User: A proline sits on an exposed strand of my target, a PPOX class F420-dependent oxidoreductase from Chloroflexota. How does my 79-residue minibinder meet that site?

Target: MPLPLPEAARALLNKPAAHALVVTTNKDGSPHATLVWVEERDGAVTFNTATGRRKWFNMRRNPHILVSVQDPDAPRTYAVFEGDAVMSEEGANDQINRLSKKYTGRESYGGFNDRERRVSVRLDLSRITGMGPWIVK

Starting binder: DEEFEVDFKSAEEEVRIVEAMLRVLEKKYGGHPKFKKFRKDLLDLIREMRNTKNKFIVIILFYQSYRLALQFLKEVKNE

Folding the sequences together gives this model.
Amino acid sequence: MPLPLPEAARALLNKPAAHALVVTTNKDGSPHATLVWVEERDGAVTFNTATGRRKWFNMRRNPHILVSVQDPDAPRTYAVFEGDAVMSEEGANDQINRLSKKYTGRESYGGFNDRERRVSVRLDLSRITGMGPWIVK
Amino acid sequence: DEEFEVDFKSAEEEVRIVEAMLRVLEKKYGGHPKFKKFRKDLLDLIREMRNTKNKFIVIILFYQSYRLALQFLKEVKNE
């Protein structure tokens, strides 16, 4: 059963300026980090990617990831959400449009293309670390 | 949405990059009233990067160092 998100973490994830660093594991075990747009949805940390990206291959092979979010209003405070990525194409186009509106104000994501399909990622949260009010116990 | 992409090399290399960045910013902005706090915060991050054994955390701290520098530059350039 995934760890529930504390209220402070939900508040952080809903900030328009809060970007997420997604850290996945390469085939050789080394970390790979990319910046994504992030939101809280149905009590979970979620973000969006596409088929064919390095993080997509990495999560297919090893779904254990970290999602780090710095507080844009207090840069030395940050949350690291750790858990297993659950990927789905269902609803992923709607999600990236929603994220586009959150971060840029545009109703439609401008990066759709025929070579990629969008992928929504939900984190089955097992641990929160970092520094700030979202640290439990 | 993929504006930043990094593969981890080593903690030593990441620290060298952050230290080089600090030297450049000190040369240009070392007299600015906000530089003292920025320098302290960045040196604290460098210490954390050296002290952790977890390479997944090192890459996160490296990104935070980059963000801290961007924020400092934004603040000093708006003046």

Model: Every structure and binding outcome here is computed, and none is measured. The proline is target Pro31, surrounded by binder Phe8, Lys55, Phe56 and Ile59. The backbone of binder Phe4, Val6 and Phe8 pairs with target Leu35, Ala33 and Pro31. The binder's third helix lies across the target's sheet, and its acidic N-terminus meets target Arg53, Lys55 and Arg118.

User: Can you tell me whether D1M, E5A and L45F together improve affinity?

Model: No, predicted affinity drops. Binder Met1 trades a salt bridge to target Arg118 for packing around Trp37, and Ala5 gives up a hydrogen bond to target His32. Phe45, in the binder's second helix, reaches target Arg76 and Tyr78, but the backbone pairing between the strands is lost, which probably outweighs the new packing.

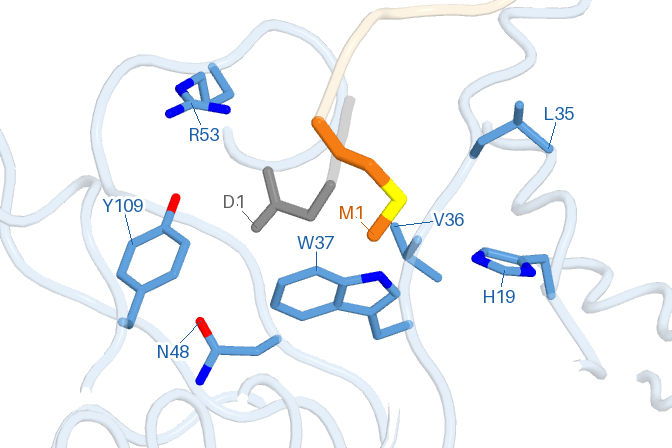
D1M near target His19, Leu35, Val36 and Trp37, with the old side chain gray, the new one orange and target residues blue. Dashes in these pictures mark polar contacts in a single prediction; the discussion ignores those that don't recur across predictions.

User: Are E3Q and Q64K expected to increase affinity?

Model: No, a decrease is expected. Binder Glu3 only grazes target Leu35, and Gln3 has no lasting contact. In the third helix, Lys64 keeps target Tyr78 and hydrogen-bonds to the Pro75 backbone, but loses Gln70. A positive charge near target Arg76 may be unwelcome, though neither change is tested alone.

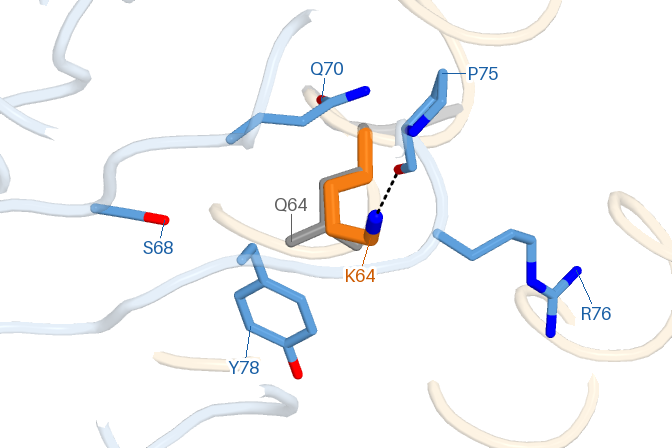
Q64K with target Gln70, Pro75, Arg76 and Tyr78.

User: With V6E and K55Y, would you call the binder stronger or weaker?

Model: Much weaker, as modelled. Binder Glu6 keeps the backbone bond to target Ala33, although glutamate generally suits a strand less well than valine. Binder Tyr55 loses the lysine's hydrogen bond to the target Gly29 backbone and most of its contact with Pro31. Either change could be responsible.

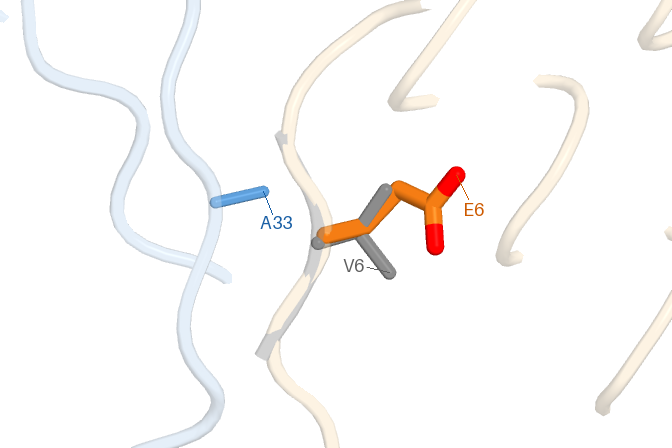
V6E beside target Ala33.

User: Claim: the E2D, R67F mutant binds better than the starting design. Agree or disagree?

Model: Agree, it is predicted to bind better. The shorter binder Asp2 retains the salt bridges to target Arg53 and Lys55. Where binder Arg67 only skims target His19 and Gln70, Phe67 rests against Gln70 and Pro75, and binder Leu68 now meets Pro75 too. Aromatic rings pack well on proline, a plausible reason, though the two changes share the credit. Both carry forward into the working design.

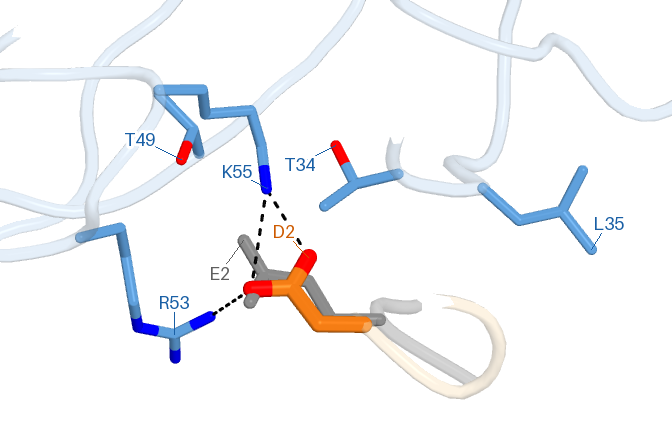
E2D with target Thr34, Arg53 and Lys55.

User: Do F56M and Y63H improve on that working design?

Model: No, computed affinity falls. Binder Met56 keeps target Val23 but shifts from Thr25 and Pro31 toward Thr24, Ile65 and Leu66. Binder Tyr63 spans target Leu21 and Leu35, whereas histidine reaches only Leu21. The original rings seem to cover this largely nonpolar surface better.

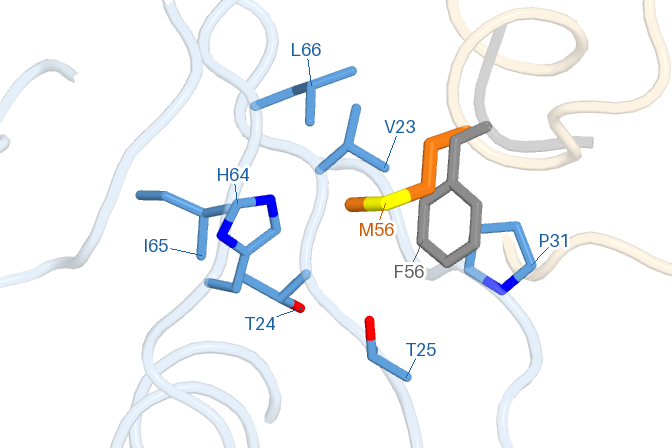
F56M among target Val23, Thr25, Pro31 and Leu66.

User: Should I expect higher affinity from D1V, D2E and Q71K?

Model: No, expect it to be lower. Binder Val1 finds target His19 and Trp37, and Lys71 settles against target Pro75. However, Glu2 loses the salt bridges to target Arg53 and Lys55, and binder Asp44 loses one that it makes to target Arg76 in the working design. Glutamate at position 2 forms its bridges in the starting binder, so the neighboring valine may be redirecting the terminus.

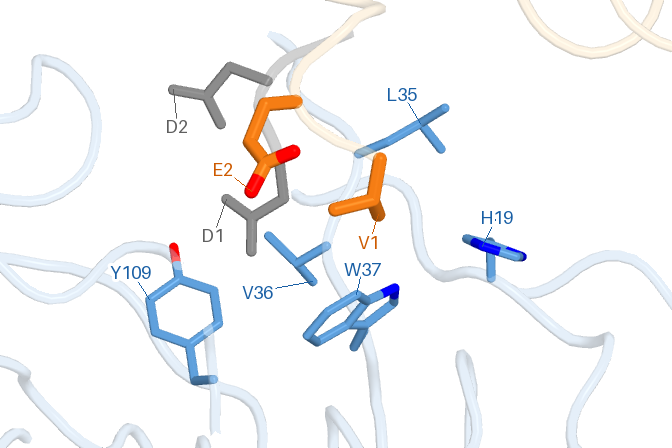
D1V and D2E near target His19, Leu35 and Trp37, with the old binder laid onto the new pose.

User: Would E5T, K55I and F56H make a stronger or weaker binder?

Model: Far weaker, by prediction. Binder Thr5 still touches target His32 and Thr34, and Ile55 still touches target Pro31, but their hydrogen bonds to His32 and Gly29 disappear. Binder His56 keeps target Val23 and Pro31 and hydrogen-bonds to Thr25. Binder Phe4 also leaves target Leu21, and Asp7 releases target Asn26, suggesting a less well seated strand.

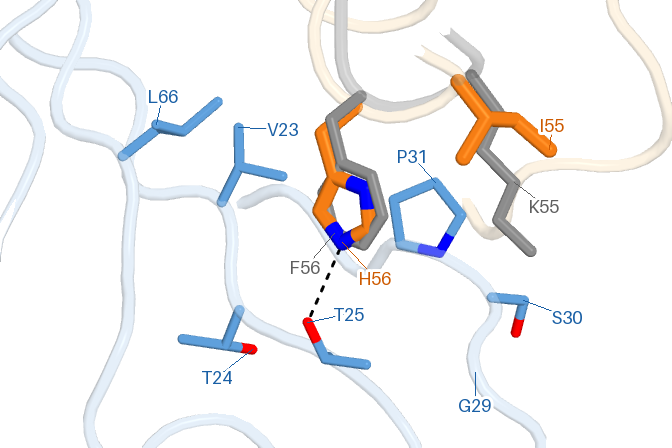
F56H and K55I with target Val23, Thr25, Gly29 and Pro31.

User: Claim: E3K, F56M and L68H together beat the working design. Do you agree?

Model: I disagree; predicted binding is worse. Binder Lys3 finds no steady partner and reverses a charge near a basic part of the target. His68 stays on target Pro75, as leucine does. Met56 again exchanges target Thr25 and Pro31 for Leu66, which may contribute.

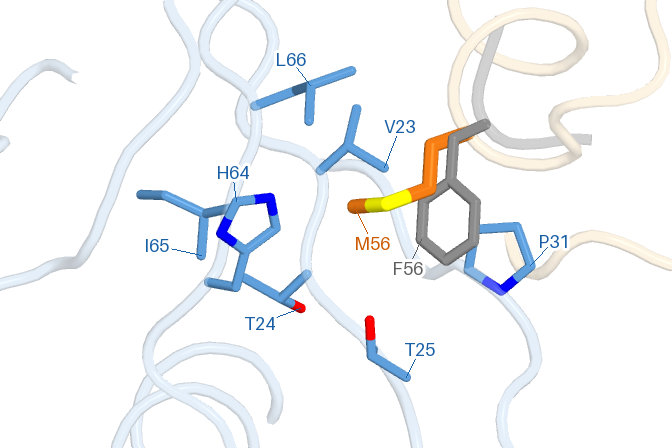
F56M beside target Val23, Thr25, Pro31 and Leu66.

User: Does affinity improve with V6M, F56H and F67Q?

Model: No, modelled affinity holds about steady, and the working design stays. Binder Met6 preserves the backbone bond to target Ala33, while Gln67 keeps target Gln70 but loses Pro75. His56 again holds target Val23 and Pro31 and bonds to Thr25. Histidine thus looks tolerable here, which points toward E5T, K55I or the combination as the source of the earlier large drop.

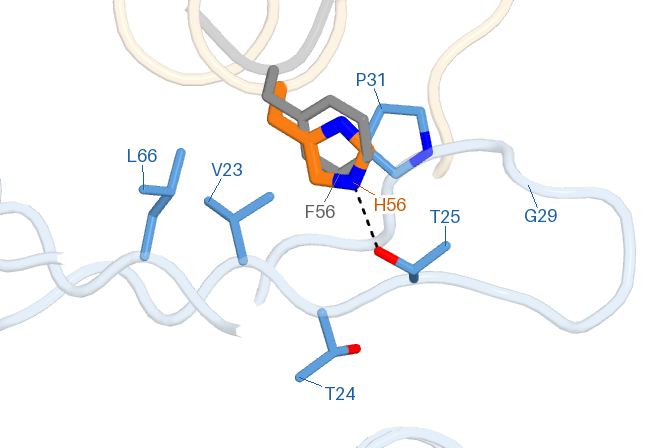
F56H with target Val23, Thr25 and Pro31.

User: Is an increase expected from D1M, F56L and I59M?

Model: No, a large decrease is expected. Binder Met1 lies against target Val36 and Trp37, Leu56 swaps target Thr25 for Leu66, and Met59 keeps the isoleucine's partners. Yet binder Phe8 loses both its backbone bond and its packing with target Pro31. Reshaping the helix face may push the end of the strand away.

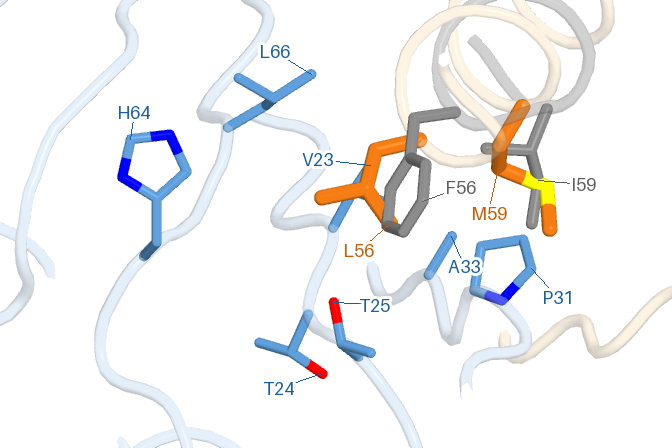
F56L and I59M with target Val23, Pro31, Ala33 and Leu66.

User: Stronger or weaker with F4L, D7E and D44E?

Model: Weaker, in the prediction. The smaller binder Leu4 holds target Leu35 but no longer reaches Leu21. Glu7 keeps the salt bridge to target Arg54 without the hydrogen bond to Asn26, and Glu44 still pairs with target Arg76. Binder Phe8 loses its backbone bond as well, so side-chain size along the strand appears to matter even when charge is conserved.

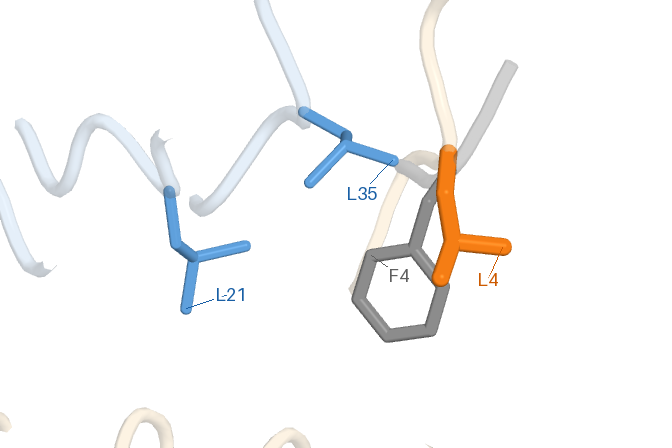
F4L beside target Leu21 and Leu35.

User: Claim: the I57Y, Q71Y mutant is a better binder than the working design. Agree or disagree?

Model: Disagree; it is predicted to be about equal. Binder Ile57 has no stable contact, whereas Tyr57 meets target Val80 and hydrogen-bonds to Thr129. Tyr71 turns a glancing contact with target Pro75 into packing. Binder Asp44 loses its bridge to target Arg76, and with no net gain, the working design stays.

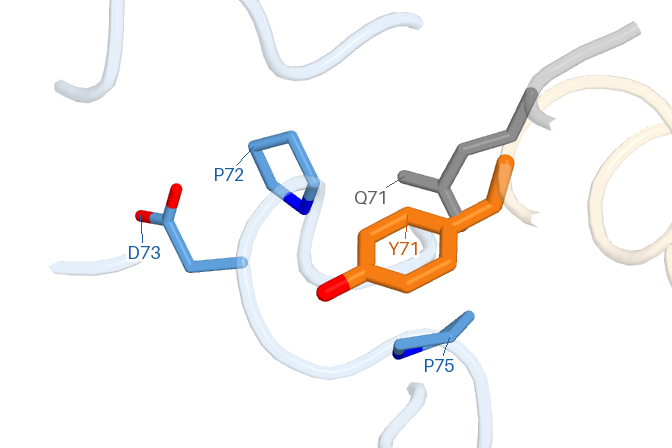
Q71Y with target Pro72, Asp73 and Pro75.

User: Can you tell me whether D44S and Y63F improve affinity?

Model: They do not; predicted affinity drops. Binder Ser44 replaces the salt bridge to target Arg76 with a hydrogen bond, and binder Asp41 loses its bridge too, leaving that arginine without either acidic partner. Phe63 keeps target Leu21 but moves from Leu35 to Ala33, while binder Phe67 slips off target Pro75. Any of these losses could matter.

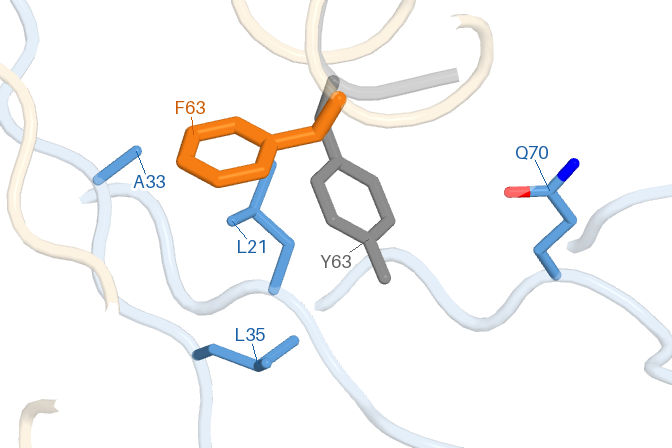
Y63F with target Leu21, Ala33 and Leu35.

User: Are I57Y, L61Y and Q71Y expected to raise affinity?

Model: Yes, an increase is expected. Binder Tyr57 lies against target Leu66 and Val80 and bonds to Thr129, and Tyr71 covers target Pro75. Since those two changes alone are about neutral, L61Y makes the difference in this setting. Its contacts do not explain why, as both leucine and tyrosine only brush target Tyr78. All three changes join the working design.

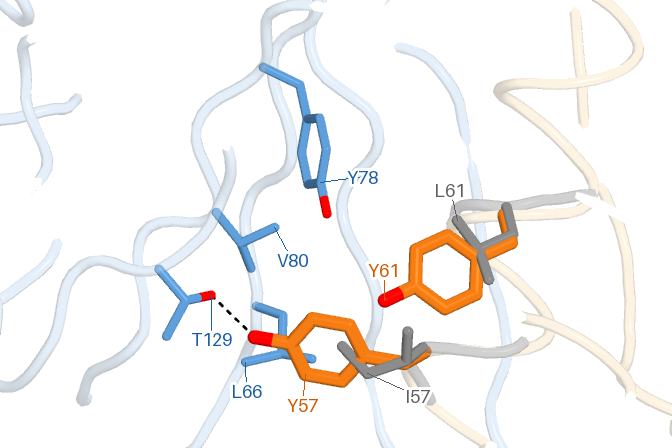
I57Y and L61Y with target Leu66, Tyr78, Val80 and Thr129.

User: If D2L, F56M and L68F are made, is the result stronger or weaker?

Model: Much weaker, as computed. Binder Leu2 cannot form the aspartate's salt bridges to target Arg53 and Lys55, although binder Glu3 picks up Arg53. Met56 again leaves target Thr25 and Pro31, and Phe68 moves from target Pro75 to Arg76. Binder Phe4 loses its backbone bond to target Leu35, suggesting that the strand frays.

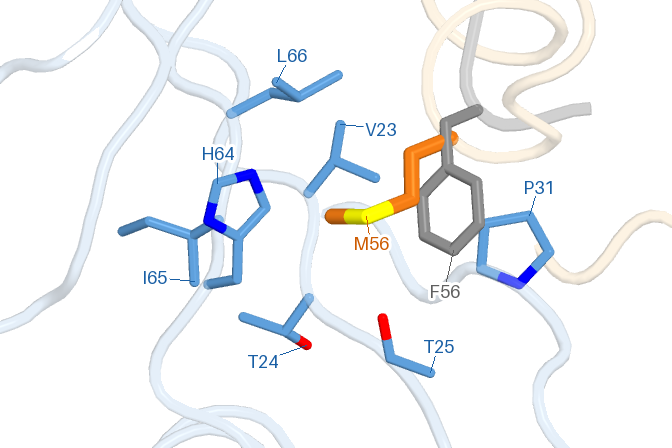
F56M among target Val23, Thr24, Ile65 and Leu66.

User: Claim: I17E with I59L binds better than the working design. Agree or disagree?

Model: Disagree; modelled binding is about the same. Position 17, in the binder's first helix, makes no lasting target contact as either residue. Binder Leu59 keeps target Pro31 and Ala33 and trades Val23 for His32, apparently an even exchange. Neither change is kept.

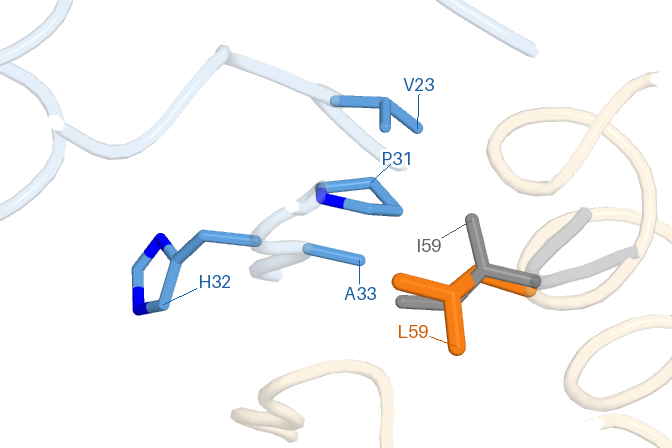
I59L with target Val23, Pro31, His32 and Ala33.

User: Which design comes out best overall?

Model: The one carrying E2D, I57Y, L61Y, R67F and Q71Y. It is predicted to bind better than the start, with a confidently modelled interface.

Its sequence: DDEFEVDFKSAEEEVRIVEAMLRVLEKKYGGHPKFKKFRKDLLDLIREMRNTKNKFYVIIYFYQSYFLALYFLKEVKNE

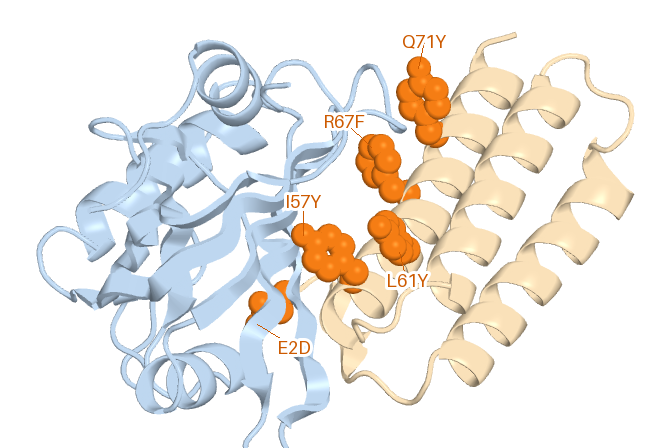
The final complex, with the target pale blue, the binder pale orange and the side chains that differ from the start as orange spheres.

User: What does this target want from a binder?

Model: The predictions favor a strand paired with target Pro31, Ala33 and Leu35, with a large ring at binder position 4. Around it they favor acids: binder Asp2 for target Arg53 and Lys55, Glu5 for target His32, and Asp7 for target Asn26 and Arg54. An acid such as binder Asp41 also suits target Arg76.

On the binder's third helix, they favor Lys55, a ring at 56 and a branched aliphatic residue at 59 around target Pro31, with Ile60, Tyr63 and Gln64 over the sheet. Tyrosines at binder 57, 61 and 71 help as a set, and Phe67 joins Tyr71 against target Pro75.

They disfavor mutants with hydrophobic residues at binder position 1 or 2, methionine at 56, or broken strand pairing, even when new packing appears elsewhere. Because the changes come in groups, most of these single-position preferences remain inferences.